Researcher: How does a binder grip a surface where hydrophobic side chains lie among carboxylates, which are costly to pull out of water? That is the problem at this site on PqqD, the pyrroloquinoline quinone biosynthesis peptide chaperone from Alphaproteobacteria.

The target sequence is: MTALRERAVVSLRSVPSLPKHVRIQYDPLRQAFAVLSPEKIFWPNDVSLDILRRCDGRSTVGDIIAGLAADYEAEQEAVATDVIAFLQEWSDKLLVRL

The starting minibinder, 77 residues long, is: GREMTAEEIIEFLRENGEEFIKNNPPERLLRTLLRRALRAKSYEEAKRLARKLFGNYFFNSPEEAREFFREGREALQ

Co-folded model of the target and the binder:
């Protein structure tokens, strides 16, 4: 266990970005956006894509939550719960850098 | 194939929306979209919200939509 690195934990002050090995790319055959990584292709839903597109390396998680809450006309606390859980999961998979 | 009518979109949402949300994150944002879609006042609004909710799996016909949910298979990630 001593060889394990600490897990990156999402906070409101985190500034998430996509690692260089991860890209969002449109597939015209499927008419859908994929998330490409070296070992796997993911087909996220549009809400997940909205979160990922805001991971620009310049916006805090708090900024992302506020923007999505406005766009979706949703309660900020509910959006925060979703965004934090989403980003934690994708960070754990090395698909988002915090 | 032909596009779904407004009535077909609403019925699809009632039959499948909660099951889709249950198996796909982010659940709370998706539920917000479902509630808005079920209350849409125009065909274009209902269609837009349904496409956003189901994404890549929103199909042109009711039969294609049912195939997506056939056998309980989840095709979205």
């Amino acid at each position: 266990m001593t060889a394990l690195r600490e897990r990156a934990v999402v906070s409101l002050r985190s500034v998430p970005s996509l690692p260089k090995h991860v890209r969002i790319q449109y597939d015209p055959l499927r008419q859908a956006f994929a998330v490409l990584s070296p070992e796997k292709i993911f087909w996220p839903n549009d809400v997940s894509l909205d979160i990922l597109r805001r991971c620009d390396g310049r916006s805090t998680v708090g900024d992302i939550i506020a923007g999505l809450a406005a766009d979706y006309e949703a309660e900020q606390e509910a959006v925060a719960t979703d965004v934090i859980a989403f980003l934690q999961e994708w960070s754990d998979k090395l698909l988002v850098r915090l | 194939g032909r596009e779904m009518t407004a009535e077909e979109i609403i019925e699809f949402l009632r039959e499948n929306g909660e099951e889709f949300i249950k198996n796909n994150p982010p659940e709370r944002l998706l539920r917000t979209l479902l509630r808005r879609a079920l209350r849409a006042k125009s065909y274009e609004e209902a269609k837009r919200l349904a496409r956003k909710l189901f994404g890549n799996y929103f199909f042109n016909s009711p039969e294609e939509a049912r195939e997506f949910f056939r056998e309980g298979r989840e095709a979205l990630q």

Modeller: The site is mostly helical, with the target's V47, I51, Y72 and V79 offering nonpolar surface among the acidic D46, D50, D71, E73 and D82. None of these binders has been made or assayed, so structures and outcomes alike are predictions. Each variant is built on, and compared with, the best design so far, the incumbent.

Researcher: What does R28->Y/K52->R do, in the binder's helices 2 and 3?

Modeller: Predicted binding is essentially unchanged, so the incumbent stays. Tyrosine gives up the salt bridge to target D82 but keeps the backbone hydrogen bond to it, lies against A74, A78 and V79, and hydrogen-bonds to the E75 backbone. Arginine at 52 preserves the salt bridge to target D50. Gains and losses may cancel.

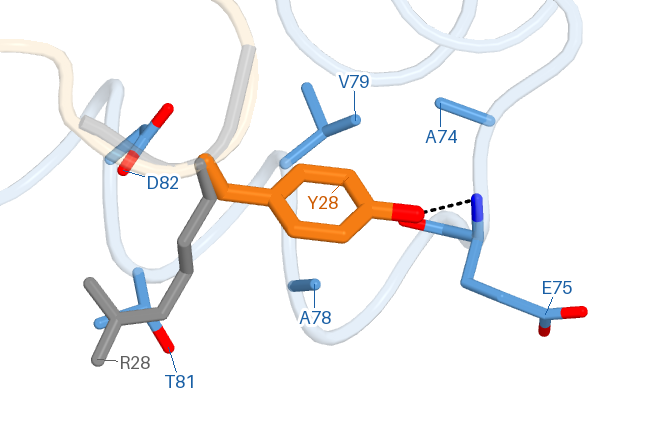
R28->Y is shown with the old side chain in gray, the new in orange, and target residues including A74, E75, A78 and D82 in blue. Dashes in these pictures mark polar contacts in a single prediction; a bond that most other predictions lack is treated as absent in the text.

Researcher: And P26->R, in the loop before helix 2?

Modeller: It ranks far worse. Proline rests against target V47 and D82, whereas the variant has no reliably predicted binding arrangement. The loop may need proline's compact, rigid ring.

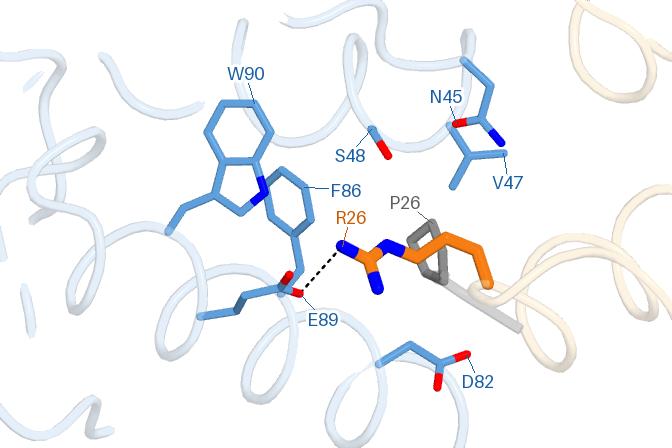
P26->R is shown with target V47, S48, D82 and F86.

Researcher: What about L30->F, in helix 2?

Modeller: Predicted binding is reduced. Leucine touches target V47, and with phenylalanine the binder's placement becomes uncertain. An aromatic ring is plausibly too bulky here.

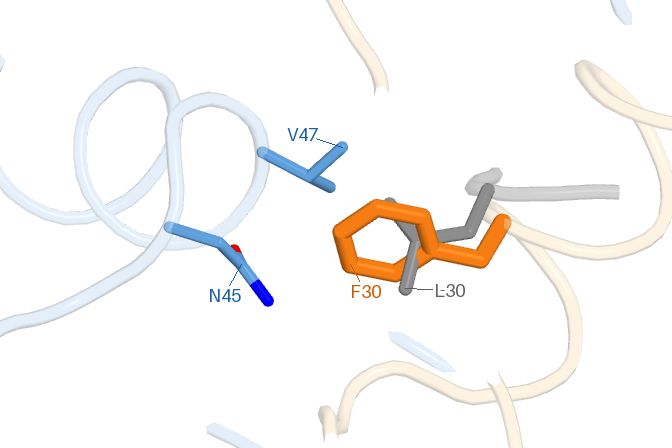
L30->F appears with target N45 and V47.

Researcher: How does L30->M/R36->K fare, both in helix 2?

Modeller: It ranks better and becomes the incumbent. Methionine, flexible and nonpolar, keeps leucine's contact with target V47. Lysine retains arginine's hydrogen bond to the target's Y72 backbone and adds a salt bridge to E73. That charge pair may help, but the two mutations cannot be credited separately.

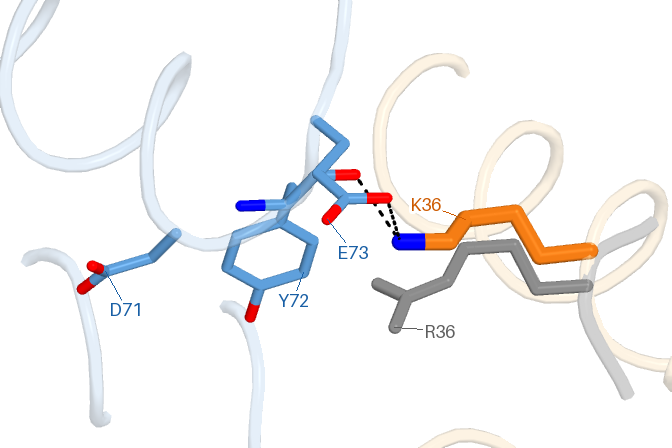
R36->K is shown with target D71, Y72 and E73.

Researcher: What happens with K52->L, in helix 3?

Modeller: It is predicted to diminish binding sharply. Lysine lies against target D46 and Y72 and forms a salt bridge with D50. Leucine cannot pair with a carboxylate, which may be why no dependable complex emerges.

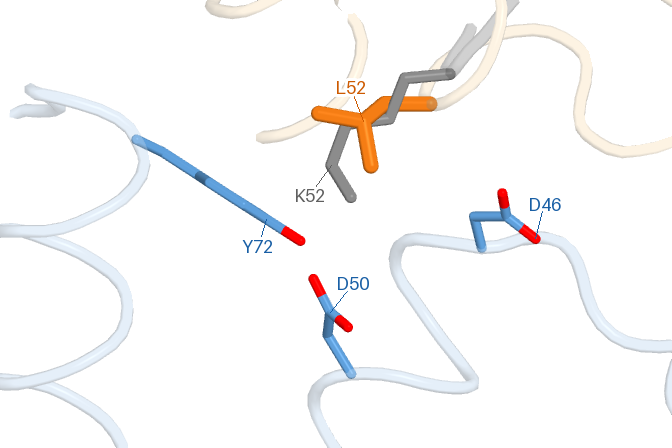
K52->L appears with target D46, D50 and Y72.

Researcher: And T32->A, in helix 2?

Modeller: Predicted binding is improved, and the mutation is kept. Both side chains only graze target Y72 and A74, but other contacts shift. Binder L29 reaches target I51, binder K36 moves its hydrogen bond to the target's D71 backbone and settles against E73, and binder K52 leaves target Y72. Alanine is small and favors helices, so it may let helix 2 seat better.

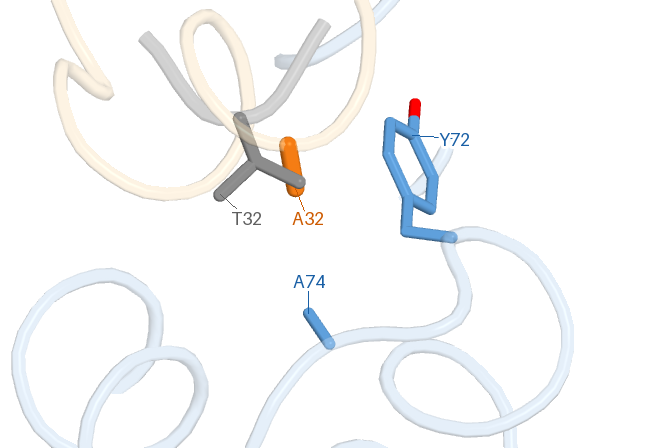
T32->A is shown with target Y72 and A74.

Researcher: What does N60->D do, in a loop beyond helix 3?

Modeller: It ranks about the same and is not kept. Neither residue has a lasting contact with the target, so the added charge probably has little to act on.

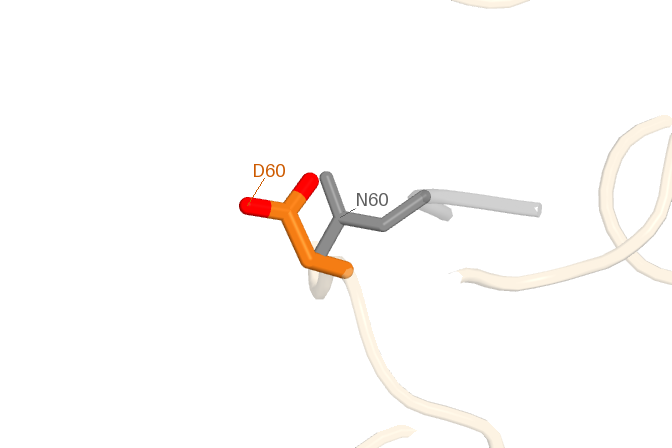
N60->D is shown with no target residue close enough to draw.

Researcher: How about L33->K, in helix 2?

Modeller: Predicted binding is greatly reduced. Leucine sits against target Y72, and the lysine variant cannot be placed with confidence. Even on an acidic target, this spot seems to need a nonpolar partner for the tyrosine.

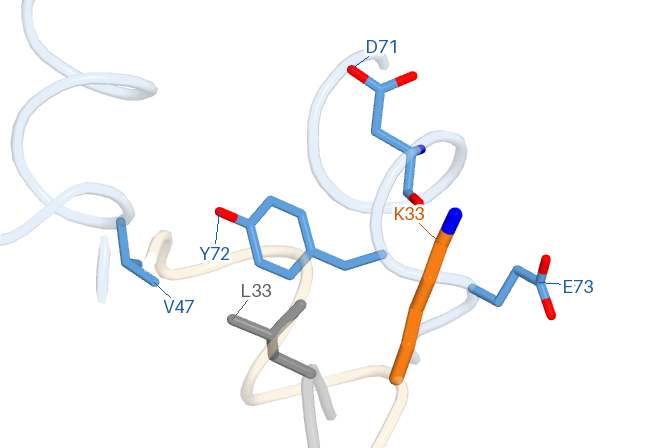
L33->K is laid onto the earlier design's pose, with target V47, D71, Y72 and E73.

Researcher: What comes of R28->W/L29->Y, early in helix 2?

Modeller: The pair ranks far worse. In the incumbent, arginine pairs with target D82, while leucine nestles among V47, I51, Y72 and V79. The variant has no trustworthy fit. Crowding at the leucine's position is a reasonable guess, though either mutation could be responsible.

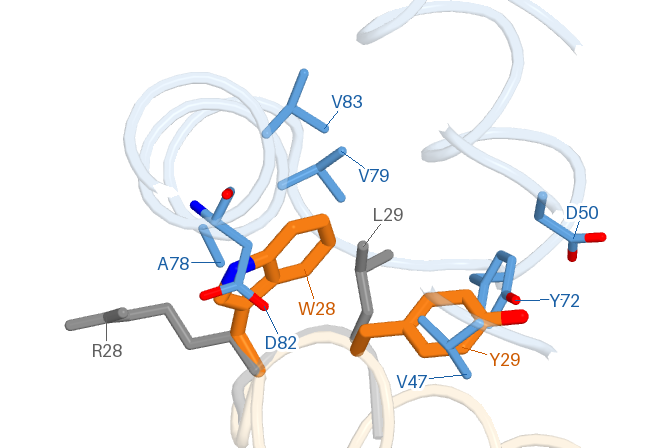
R28->W/L29->Y is laid onto the earlier design's pose, with target V47, Y72, A78, V79 and D82.

Researcher: And R28->N by itself?

Modeller: Predicted binding holds about level, and arginine stays. Asparagine replaces the salt bridge to target D82 with a hydrogen bond, keeps the backbone bond to it, and adds one to the A78 backbone. Binder L29 also gains contact with target L68. A positive charge at 28 therefore looks dispensable.

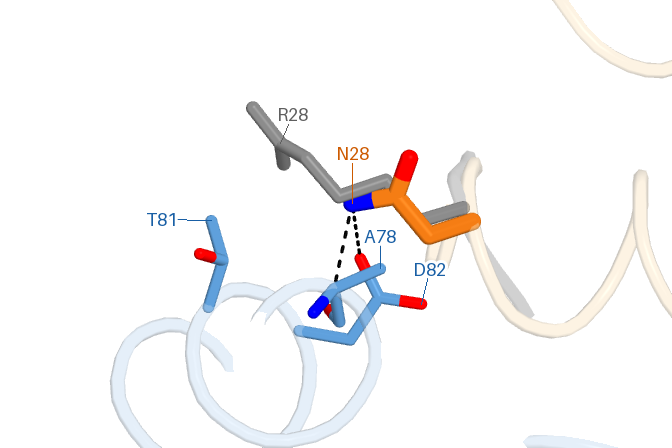
R28->N appears with target A78, T81 and D82.

Researcher: What about K52->N, in helix 3?

Modeller: This variant ranks far worse. Asparagine only brushes target D46, and the salt bridge to D50 is gone. Binder N56 picks up contacts with target Q31, while binder L29 loses target I51. Taken with the leucine and arginine variants, this suggests that position 52 needs reach and positive charge, and that polarity alone falls short.

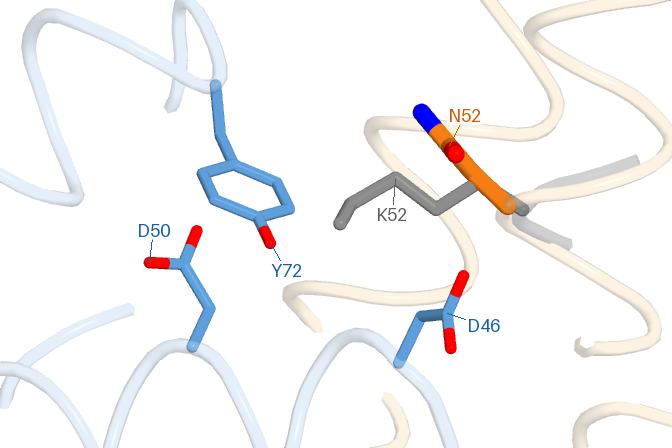
K52->N is shown with target D46, D50 and Y72.

Researcher: How does I21->V fare, in helix 1?

Modeller: It is predicted to boost binding and joins the incumbent. Neither isoleucine nor the smaller valine touches the target consistently, so the contacts do not explain the gain.

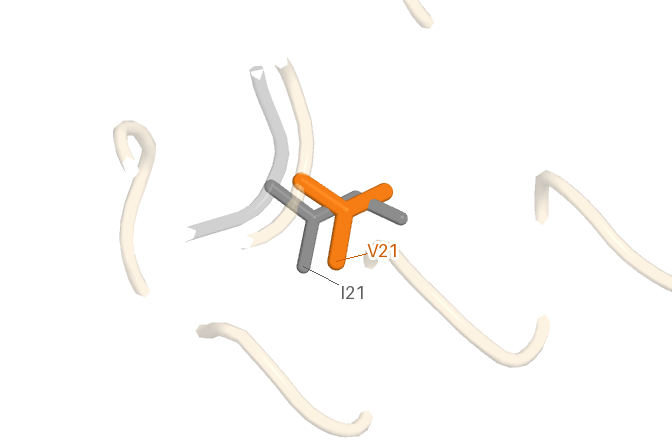
I21->V appears with no target residue near enough to draw.

Researcher: What does N60->D do on this background?

Modeller: Predicted binding is again about unchanged, so asparagine remains. The loop position still makes no persistent contact with the target, whichever residue occupies it.

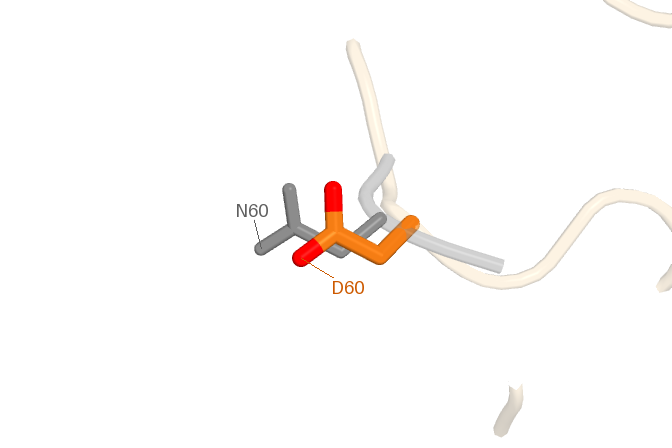
N60->D is shown without target residues, none being close enough.

Researcher: And P26->L, in the loop before helix 2?

Modeller: It ranks worse. Leucine keeps proline's contacts with target V47 and D82 and adds S48, I51 and F86. However, binder P25 loses its backbone hydrogen bond to target N45, and binder L29 and M30 lose target I51 and V47, respectively. The larger side chain appears to gain its contacts by displacing its neighbors.

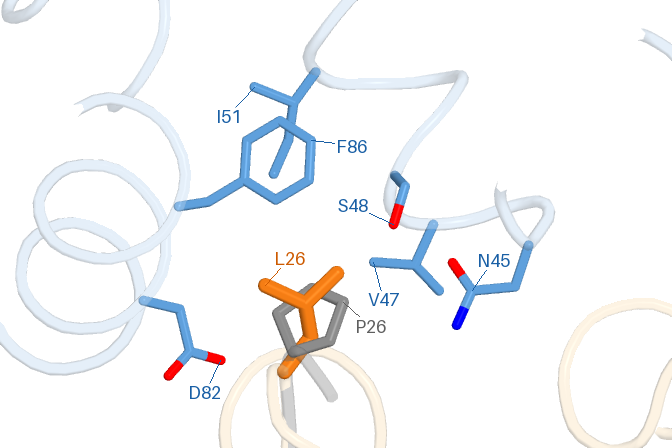
P26->L appears with target N45, V47, S48, I51, D82 and F86.

Researcher: What happens with K36->Y, in helix 2?

Modeller: The mutation is predicted to diminish binding. Tyrosine still leans on target E73, but lacks lysine's salt bridge to it and the hydrogen bond to the D71 backbone. Packing alone seems a poor substitute for those polar interactions.

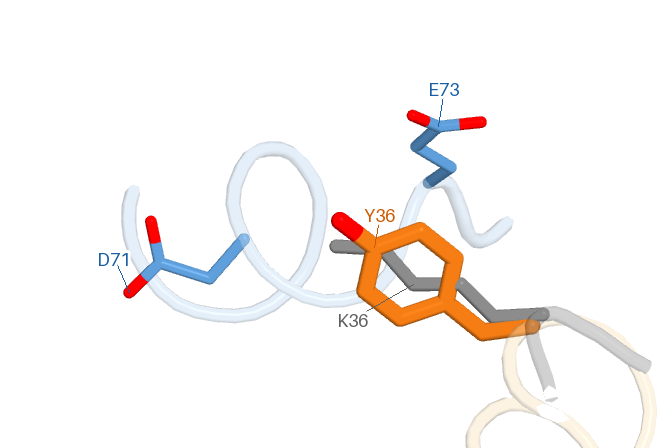
K36->Y is shown with target D71 and E73.

Researcher: How about P26->F, back in the loop?

Modeller: Predicted binding is much reduced. Proline's fit against target V47 and D82 gives way to an unresolved binding arrangement. As with arginine and leucine, extra bulk or lost backbone rigidity could be the cause.

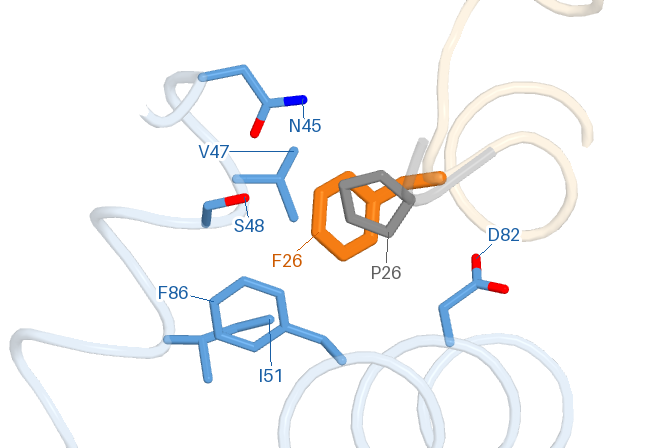
P26->F appears with target V47, I51, D82 and F86.

Researcher: What does L29->R do, in helix 2?

Modeller: It ranks far worse. Leucine fills the space among target V47, I51, Y72 and V79, and the arginine variant yields no credible complex. Burying a long, charged side chain there probably costs more than nearby target D82 can repay.

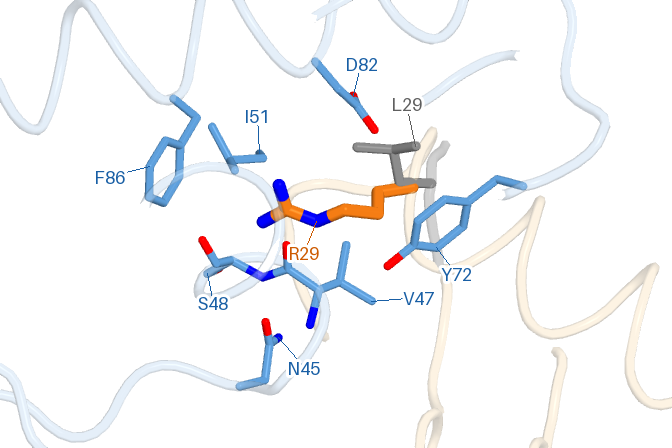
L29->R is laid onto the earlier design's pose, with target V47, I51, Y72 and D82.

Researcher: Which design comes out best overall?

Modeller: The one carrying I21->V/L30->M/T32->A/R36->K. It ranks far better than the start, and its interface is predicted with confidence.

Its sequence is: GREMTAEEIIEFLRENGEEFVKNNPPERLMRALLRKALRAKSYEEAKRLARKLFGNYFFNSPEEAREFFREGREALQ

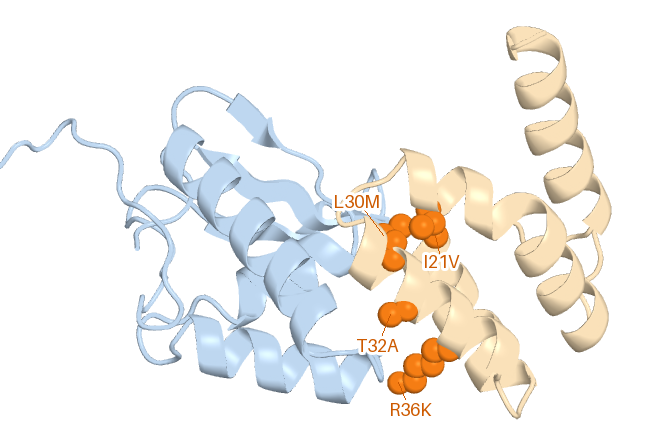
The whole final complex shows the target in pale blue and the binder in pale orange, with side chains that differ from the start as orange spheres.

Researcher: So what does this target want from a binder?

Modeller: The predictions favor a closely fitted nonpolar center. Binder L29 sits among target V47, I51, Y72 and V79, binder L33 covers target Y72, and binder P26 and M30 meet target V47. Position 26 does best as proline, and position 30 accepts methionine or leucine.

Around that center, they favor long, positive side chains facing particular carboxylates: binder K52 with target D50, and binder K36 and R39 with target E73. Binder R28 pairs with target D82, although a hydrogen-bonding asparagine serves about as well. The binder's backbone contributes too, bonding from P25 to target N45 and from positions 28 and 29 to target D82. Alanine at 32 and valine at 21 are preferred despite little or no direct contact.

The predictions argue against larger residues at 26, phenylalanine at 30, positive charge at 29 or 33, and neutral replacements at 36 or 52. They also warn against enlarging one side chain's contacts at the expense of its neighbors.